The target was immunity protein 30 from Marininema mesophilum, possibly just one domain of it, and the binder was an antibody Fv. No experiment was done: all structures and effects on binding here were computed.

Target sequence: MYLEIGWPDFFKRGNEMIDSMDLIKELKDISLLETEDQCIKFEEIFAELYKRDDAKEYLEDLLEVFDDDVEAEEVMWSLLHYIETMPLHLLYKKILFKIEYLLNNAEYWTETIHYRMLNDDEAREVYKILFDDSNDQTKSLVKDLLNKIKNEDAVRFESKVDYVLGE

Starting antibody: VH: EVQLQESGPSLVKPSQTLSLTCSVTGDSVTRHGMSWIRKFPGNKLEYMGYIKRSGGAPYHPSLKSRISITRDTSKNQHYLQLSSVTTEDTATYYCANRHRQYWGEGTLVTVSA VL: DIVLTQSPATLSVTPGDSVSLSCRASQSVGNMLHWYQQKSHESPRLLIKYGDILESGIPSRFSGSGSGTDFTLSINSVETEDFGMYFCQQAYFGPRTFGGGTKLEIK

Here is the predicted structure of the unmutated complex.
């Protein structure tokens, strides 16, 4: 019988659900300690957040979980795939809002997000609209990032980068 | 644009400490973690360890008692120290950034009496 | 430690042939497996990351597949520049390890 499913008690304190923001704070804490037990705990917390479907409210905080120092990179892939289930306008609006933070703290994962954006026709269109509406500082940071991608692999990315940048 | 270059002695006597430098140009040592990998005679590769961009250096268990990986941000350099070397530590030593798309040219270190 | 077994040890082919190289892990590594090429007197070069993602600047004739314990590097229509050593490397928890390598050589 396919089941179901009661809620595990470890996500409750007494009769109350543990707040999603507190779960996200724990994700940030355990992602930097990088033991097998902590990775198991990361995946358990992430599965609980996925069930709650309130990540839109905490997308900025979820983006701050990305970290280039994380040993167990498979958990960063789980996070990346999860945020990519969000409406594209919301996702890229928040990424552009946080772009300076992301480039300073999670450059590798920020590049990975942008490679994936460039390879998806719909994502690229949405991103271009939001980029064109961005302030000069954000545009400058994005131009540097996308030109780095173009310079590393012009065969695959030159026309896609030029399209987004309007060049 | 990012370039890594290993430097240090090519010959070390048994029981001494092997000290190598990885010099970074085209980027800052604080933006990426740095790994050390060595290649033994016979084409066997070993991942030795790394230093995080935050400065922590998780150890490789087999080398834990002998290895130290550090950096100097003012010189834009990373360092490998391997103590109590034996002839079994003869290898070509490479530095690479944490995600391993940029590698140094490698430096051969021979441990011999 | 996770042991990676690469096979065959040597693969002799003519340019234009398509080939597959195998890497088997002693336990599941999820998708945390990378492929490297090393030619004589050169540093290793990352080809495929996370099982199936082509690294920037690597020709599209290279591809990766597999997850868990069984991984394959494929080269569609081998070119003369492709001859050399190929290593897999796992980045799952614990000590990272490399496979023993496969030598790709001209027939």
């Amino acid at each position: 019988m396919y089941l179901e499913i009661g809620w595990p008690d470890f996500f409750k304190r007494g009769n109350e659900m543990i707040d999603s923001m507190d779960l996200i704070k724990e994700l940030k804490d355990i992602s930097l300690l990088e033991t097998e037990d902590q990775c198991i705990k990361f995946e358990e917390i992430f599965a609980e957040l996925y069930k709650r479907d309130d990540a839109k409210e905490y997308l900025e905080d979820l983006l701050e979980v990305f970290d280039d120092d994380v040993e167990a990179e498979e958990v960063m892939w789980s996070l990346l795939h999860y945020i990519e289930t969000m409406p594209l306008h919301l996702l890229y609006k928040k990424i552009l809002f946080k772009i300076e933070y992301l480039l300073n703290n999670a450059e590798y994962w920020t590049e990975t997000i942008h490679y994936r954006m460039l390879n998806d026709d719909e994502a690229r269109e949405v991103y271009k609209i939001l980029f064109d509406d961005s302030n000069d500082q954000t545009k400058s940071l994005v131009k540097d990032l996308l030109n780095k991608i173009k310079n590393e692999d012009a065969v695959r990315f030159e026309s896609k980068v030029d399209y987004v940048l309007g060049e | 644009e990012v370039q890594l270059q290993e430097s240090g002695p090519s010959l070390v006597k048994p029981s001494q400490t092997l000290s190598l430098t990885c010099s970074v140009t085209g980027d800052s040592v604080t933006r990426h973690g740095m790994s050390w990998i060595r290649k033994f005679p016979g084409n066997k590769l070993e991942y030795m360890g790394y230093i995080k961009r935050s400065g922590g250096a998780p150890y490789h268990p087999s080398l834990k008692s002998r290895i130290s990986i550090t950096r100097d941000t003012s010189k834009n350099q990373h360092y490998l120290q391997l103590s109590s070397v034996t002839t079994e530590d003869t290898a070509t030593y490479y530095c690479a950034n944490r995600h391993r798309q940029y590698w140094g040219e490698g430096t051969l270190v021979t441990v011999s009496a | 430690d996770i042991v990676l077994t690469q096979s065959p040890a040597t693969l002799s082919v003519t340019p234009g042939d398509s080939v597959s190289l195998s890497c088997r892990a002693s336990q599941s590594v999820g998708n945390m497996l990378h492929w490297y090429q090393q030619k004589s007197h050169e540093s290793p070069r990352l080809l495929i990351k996370y099982g199936d993602i082509l690294e920037s600047g690597i020709p599209s004739r290279f591809s990766g597949s597999g997850s868990g314990t069984d991984f394959t590097l494929s080269i569609n229509s081998v070119e003369t520049e492709d001859f050399g050593m190929y290593f897999c490397q796992q980045a799952y928890f614990g000590p990272r390890t490399f496979g023993g390598g496969t030598k790709l050589e001209i027939k």

Residues are numbered sequentially along each chain, without an antibody numbering scheme. The target's site was strongly acidic. A loop carrying Asp67, Asp68, Asp69 and Glu71 led into a helix bearing Glu73, Glu74 and Trp77, beside another helix with Glu107, Tyr108 and Trp109. Each trial mutated the best design so far, called the parent.

Trial 1 combined heavy p.Arg53Tyr with light p.Tyr50Lys/p.Ser56Asp. Arg53 had hydrogen-bonded to the target's Asp69 and Asn104, Tyr50 had lain against Glu73, Trp77 and Tyr108, and Ser56 had hydrogen-bonded to Tyr115. Together, the mutations were predicted to weaken binding greatly. The variant could not be placed reliably on the target. Losing a well-seated ring and bringing a carboxylate toward an acidic surface were both plausible costs.

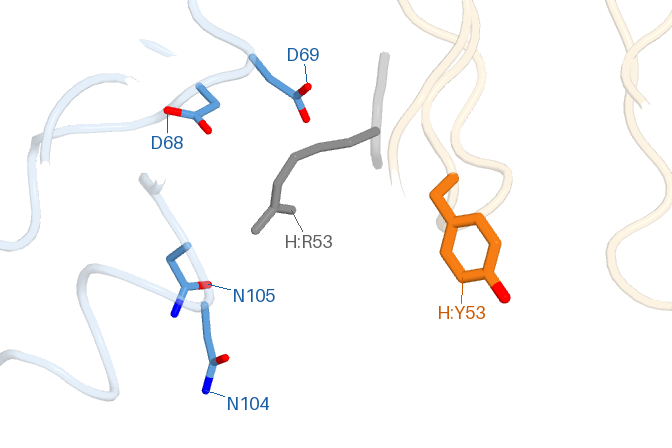
Heavy p.Arg53Tyr, laid onto the parent's pose, near target Asp69 and Asn104, with the old side chain gray, the new one orange and target residues blue. Each close-up shows one of several predicted models, with close polar atoms joined by dashes; the discussion ignores those that don't recur across predictions.

Trial 2 made heavy p.Arg53Ser/p.Arg98Pro and light p.Ser56Phe. Besides revisiting Arg53 and Ser56, it replaced an arginine that had hydrogen-bonded to the backbone of target Asp68 and Val70. Binding was expected to stay level with the parent's, which was retained. Ser53 still bonded to Asp69, Pro98 made no lasting contact, and Phe56 rested against Glu152. Heavy Lys52 lost its salt bridge to Glu34 while heavy Tyr47 gained a hydrogen bond to Glu71, so gains may have offset losses.

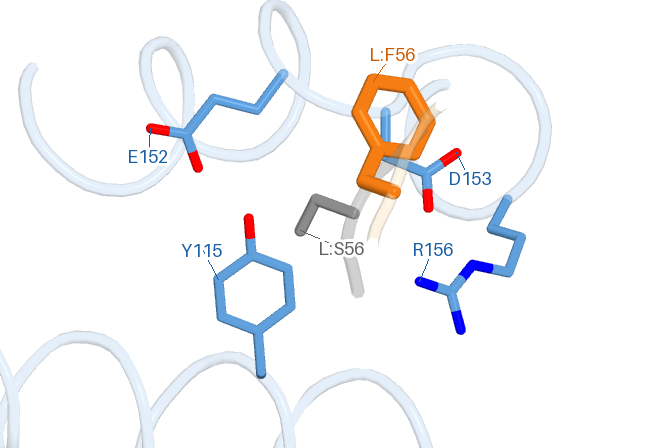
Light p.Ser56Phe with target Tyr115, Glu152, Asp153 and Arg156.

Trial 3 paired heavy p.Arg98Tyr with light p.Tyr92Phe/p.Phe93Leu. Arg98 had held the acidic loop's backbone, Tyr92 had touched target Glu74, and Phe93 had covered Glu36, Cys39 and Ala72. The modelled effect was a large reduction in binding. No dependable complex emerged, leaving the cause open, although trial 2 had shown that Arg98 could be replaced in some settings.

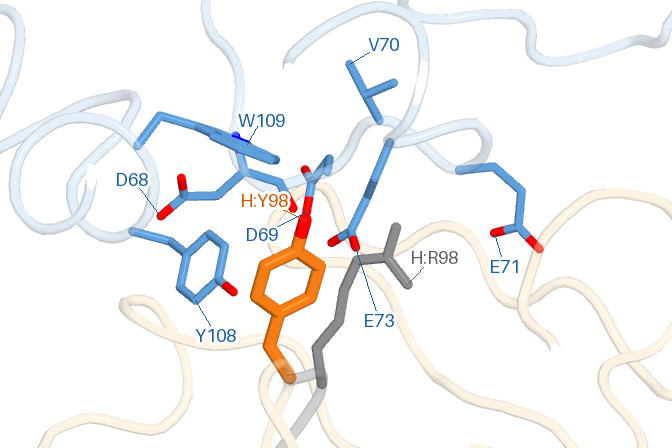
Heavy p.Arg98Tyr, overlaid on the parent's pose, with target residues including Asp68, Val70 and Glu73.

Trial 4 introduced heavy p.Arg31Leu/p.His32Met and light p.Leu54Val. Arg31 had formed a salt bridge with target Glu107 and a hydrogen bond to the Leu103 backbone, while His32 and Leu54 had only grazed Glu107 and Arg156, respectively. Predicted binding trailed the parent's by a wide margin, and the antibody's position became uncertain. Leucine cannot form a salt bridge, making it the natural suspect, but it was not tested alone.

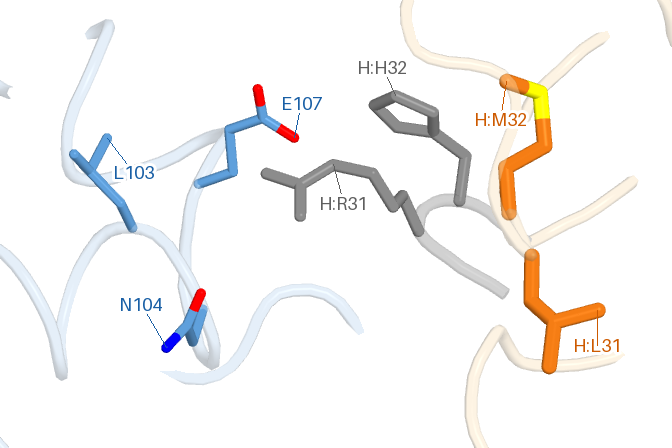
Heavy p.Arg31Leu/p.His32Met beside target Leu103, Asn104 and Glu107.

Trial 5 made only light p.Tyr92Leu, exchanging the CDR-L3 ring that had leaned on target Glu74 for a branched aliphatic side chain. This was computed to weaken binding sharply. No trustworthy pose was found, and the modest original contact did not explain so large a drop.

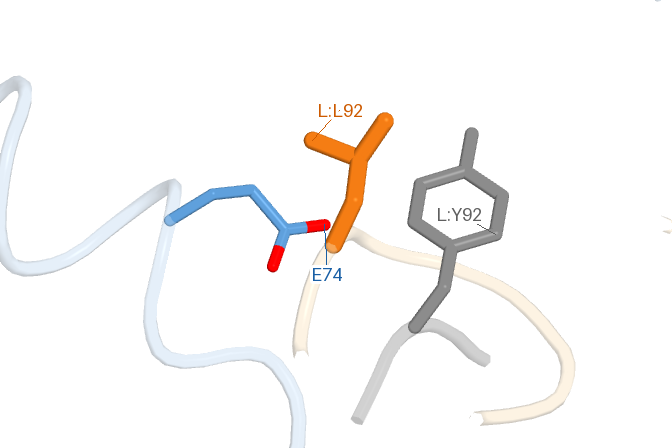
Light p.Tyr92Leu next to target Glu74.

Trial 6 tested heavy p.His99Phe in CDR-H3, where histidine had hydrogen-bonded to target Glu73 and touched Tyr108. Binding was expected to remain about level, and the parent stayed. Phenylalanine nestled among Asp68, Glu73, Tyr108 and Trp109, so broader contact probably made up for the lost hydrogen bond.

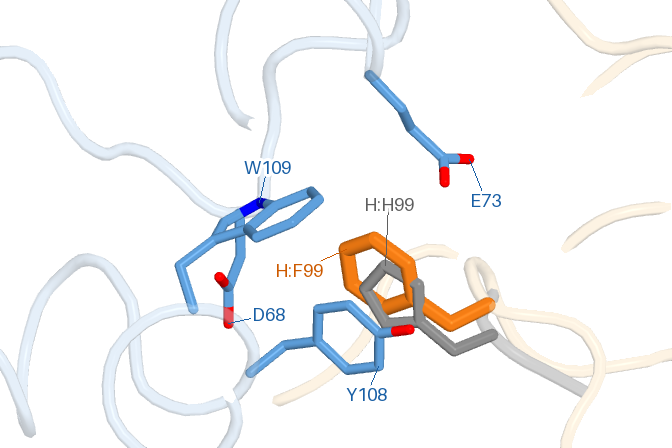
Heavy p.His99Phe among target Asp68, Glu73, Tyr108 and Trp109.

Trial 7 joined heavy p.Arg31Lys/p.Tyr50Arg to light p.Tyr50Phe. Arg31 had paired with target Glu107, heavy Tyr50 had hydrogen-bonded to Glu71, and light Tyr50 had done likewise to Glu73 and Tyr108. The set reduced predicted binding severely and left no convincing pose. Net positive charge had risen, which suggested that charge alone could not substitute for well-placed hydrogen bonds.

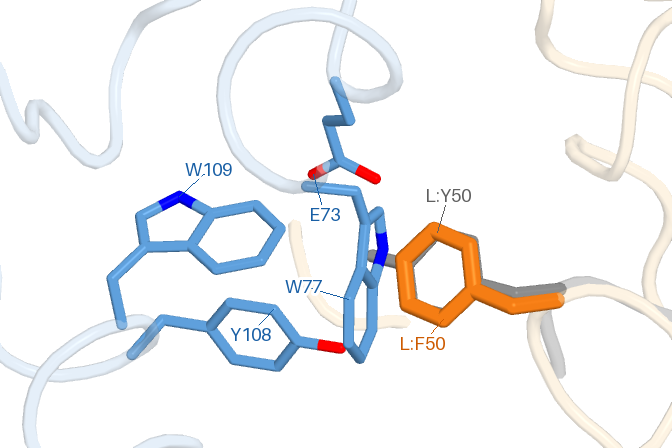
Light p.Tyr50Phe, superposed on the parent's pose, with target Glu73, Trp77, Tyr108 and Trp109.

Trial 8 made heavy p.Arg53Gly and light p.Tyr92Lys/p.Phe93Val. Arg53 had reached target Asp69, Asn104 and Asn105, while the neighbouring light-chain rings had met Glu74 and the patch around Cys39. Modelled binding fell far short of the parent's. The binding geometry was unresolved, though shedding so much side-chain bulk may have left too little contact surface.

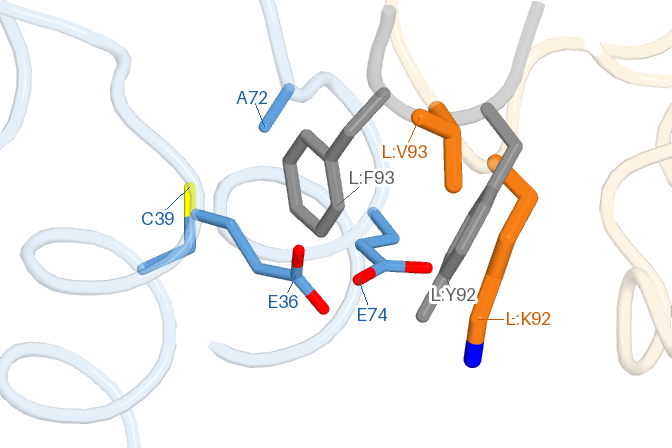
Light p.Tyr92Lys/p.Phe93Val, laid onto the parent's pose, near target Glu36, Cys39, Ala72 and Glu74.

Trial 9 used heavy p.Arg31Phe/p.Tyr50Phe and light p.Tyr50Phe, at the positions that had bonded to target Glu107, Glu71 and Glu73, respectively. These mutations were predicted to weaken binding markedly, with no reliable placement. Phenylalanine keeps tyrosine's ring but donates no side-chain hydrogen bond, so the glutamates probably lost their partners.

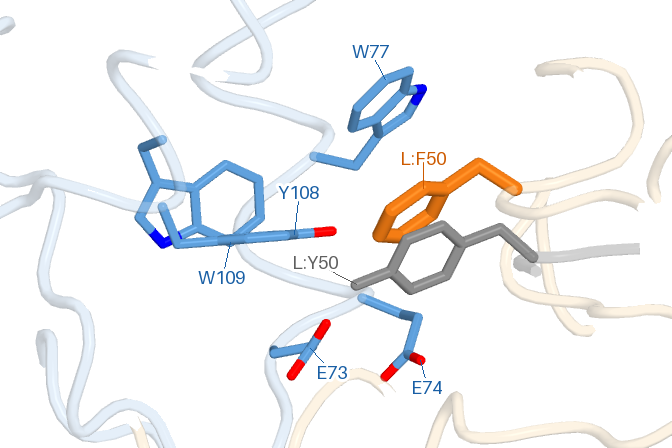
Light p.Tyr50Phe with target residues including Glu73, Trp77 and Tyr108.

Trial 10 combined heavy p.Arg31Tyr/p.Tyr50Asp with light p.Tyr92Trp, changing the residues that had faced target Glu107, Glu71 and Glu74. Binding was expected to decrease steeply relative to the parent. The complex was too uncertain to inspect, but Asp50 might have repelled Glu71, and the Glu107 salt bridge was again impossible.

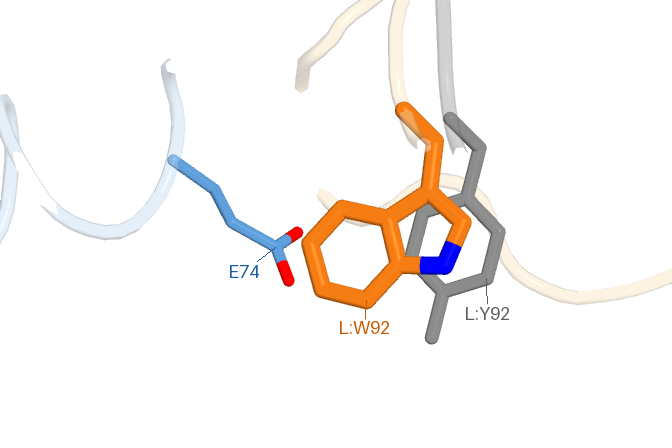
Light p.Tyr92Trp, overlaid on the parent's pose, beside target Glu74.

Trial 11 made heavy p.Pro58Lys, at a CDR-H2 position with no consistent target contact. It improved predicted binding, and the variant became the parent. Lysine only brushed Glu34, too little to explain the result directly. Longer-range attraction to the acidic surface, or a backbone freed from proline, may have helped.

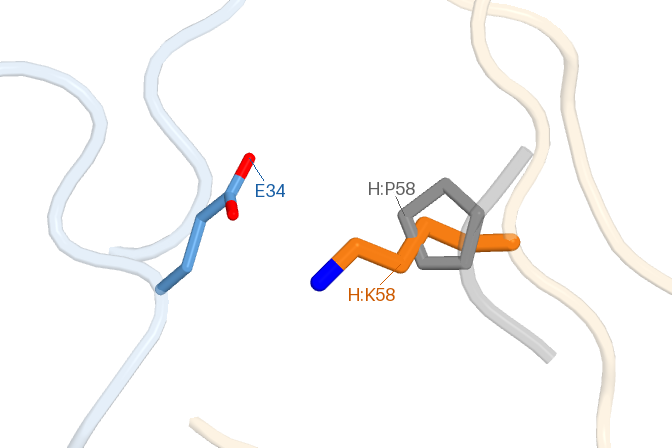
Heavy p.Pro58Lys near target Glu34.

Trial 12 added heavy p.Ser54Arg/p.His99Phe and light p.Tyr92Leu to that parent. Ser54 had hydrogen-bonded to target Asp69, His99 had met Glu73 and Tyr108, and Tyr92 had touched Glu74. Computed binding surpassed the parent's, and all three were carried forward.

Arg54 formed salt bridges with Asp67 and Asp69, Phe99 lay against Asp68, Glu73 and Tyr108, and Leu92 kept the Glu74 contact. Salt bridges also appeared from heavy Arg53 to Asp67, heavy Lys58 to Glu71 and light Arg96 to Glu73, while heavy Tyr50 lost its bond to Glu71. Arginine suited the acidic loop chemically, but its contribution was never isolated. Leu92 had been costly alone in trial 5, so its effect apparently depended on the surrounding sequence.

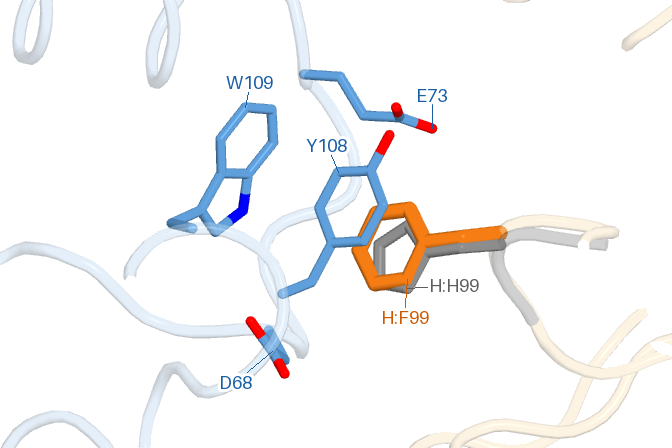
Heavy p.His99Phe with target Asp68, Glu73, Tyr108 and Trp109.

Trial 13 rewrote part of CDR-H3 with heavy p.Arg100Gly/p.Gln101Pro/p.Tyr102Asn. Arg100 had made no stable target contact, Gln101 had rested on Tyr108, and Tyr102 had hydrogen-bonded to Glu152. The mutations were predicted to weaken binding drastically and were dropped. No credible pose remained, perhaps because glycine and proline reshaped the loop or asparagine was too short to reach Glu152.

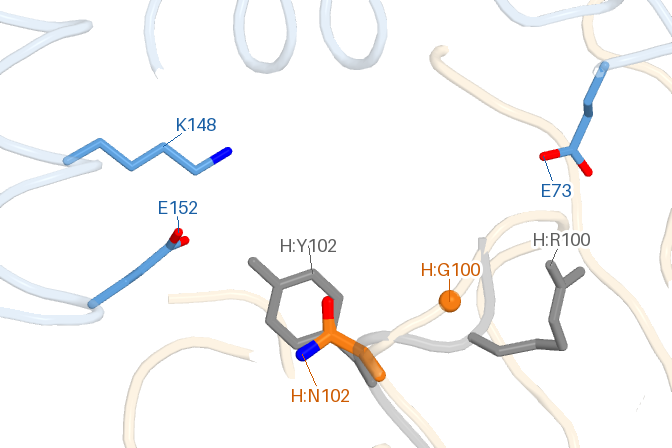
Heavy p.Arg100Gly/p.Tyr102Asn, superposed on the parent's pose, with target Glu73, Lys148 and Glu152.

Trial 14 made light p.Asn31Phe in CDR-L1, where asparagine had not consistently reached the target. Binding was expected to increase over the parent's, and the mutation was kept. The ring settled against Glu74 and Trp77, and light Leu54 gained contact with Arg156. A larger, aromatic side chain probably helped by covering more of the tryptophan.

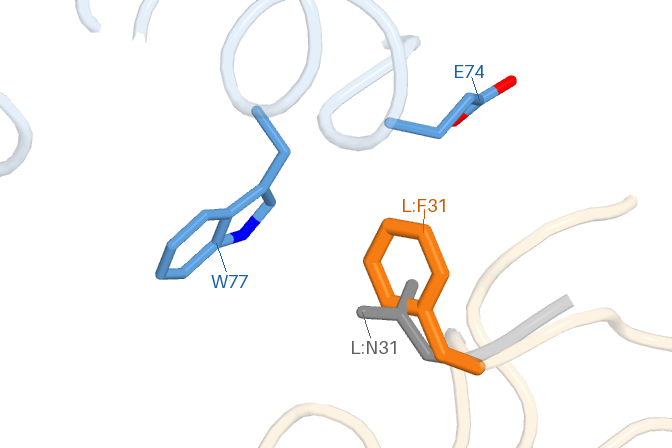
Light p.Asn31Phe beside target Glu74 and Trp77.

That variant was the best overall, carrying heavy p.Ser54Arg/p.Pro58Lys/p.His99Phe and light p.Asn31Phe/p.Tyr92Leu. Its interface was modelled with confidence, and it was predicted to bind far better than the starting antibody.

Final antibody: VH: EVQLQESGPSLVKPSQTLSLTCSVTGDSVTRHGMSWIRKFPGNKLEYMGYIKRRGGAKYHPSLKSRISITRDTSKNQHYLQLSSVTTEDTATYYCANRFRQYWGEGTLVTVSA VL: DIVLTQSPATLSVTPGDSVSLSCRASQSVGFMLHWYQQKSHESPRLLIKYGDILESGIPSRFSGSGSGTDFTLSINSVETEDFGMYFCQQALFGPRTFGGGTKLEIK

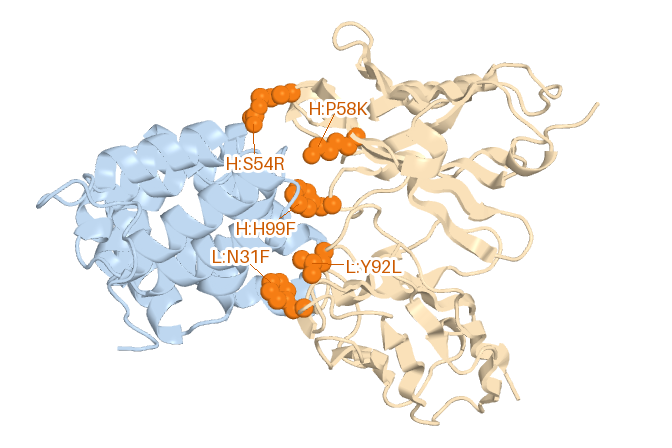
The whole final complex, with the target pale blue, the antibody pale orange and side chains that differ from the start as orange spheres.

The predictions favored long, positively charged side chains facing the target's carboxylates. Heavy Arg53 and Arg54 met Asp67 and Asp69, heavy Lys58 met Glu71, and heavy Lys52 and Arg31 met Glu34 and Glu107. Heavy Arg98 and light Arg96 shared Glu73. Around Trp77 and Tyr108 they favored rings: phenylalanine at light 31, tyrosine with its hydrogen-bonding hydroxyl at light 50, and phenylalanine or histidine at heavy 99.

They argued against adding acidic residues, reworking heavy 100 to 102, and replacing heavy Arg31, either Tyr50 or light Phe93, although all of that evidence came from combined mutations. Light 92 called for care, since leucine fared well only alongside other changes. The clearest individual predicted gains came at heavy 58 and light 31, where the original residue had left nearby target surface unused.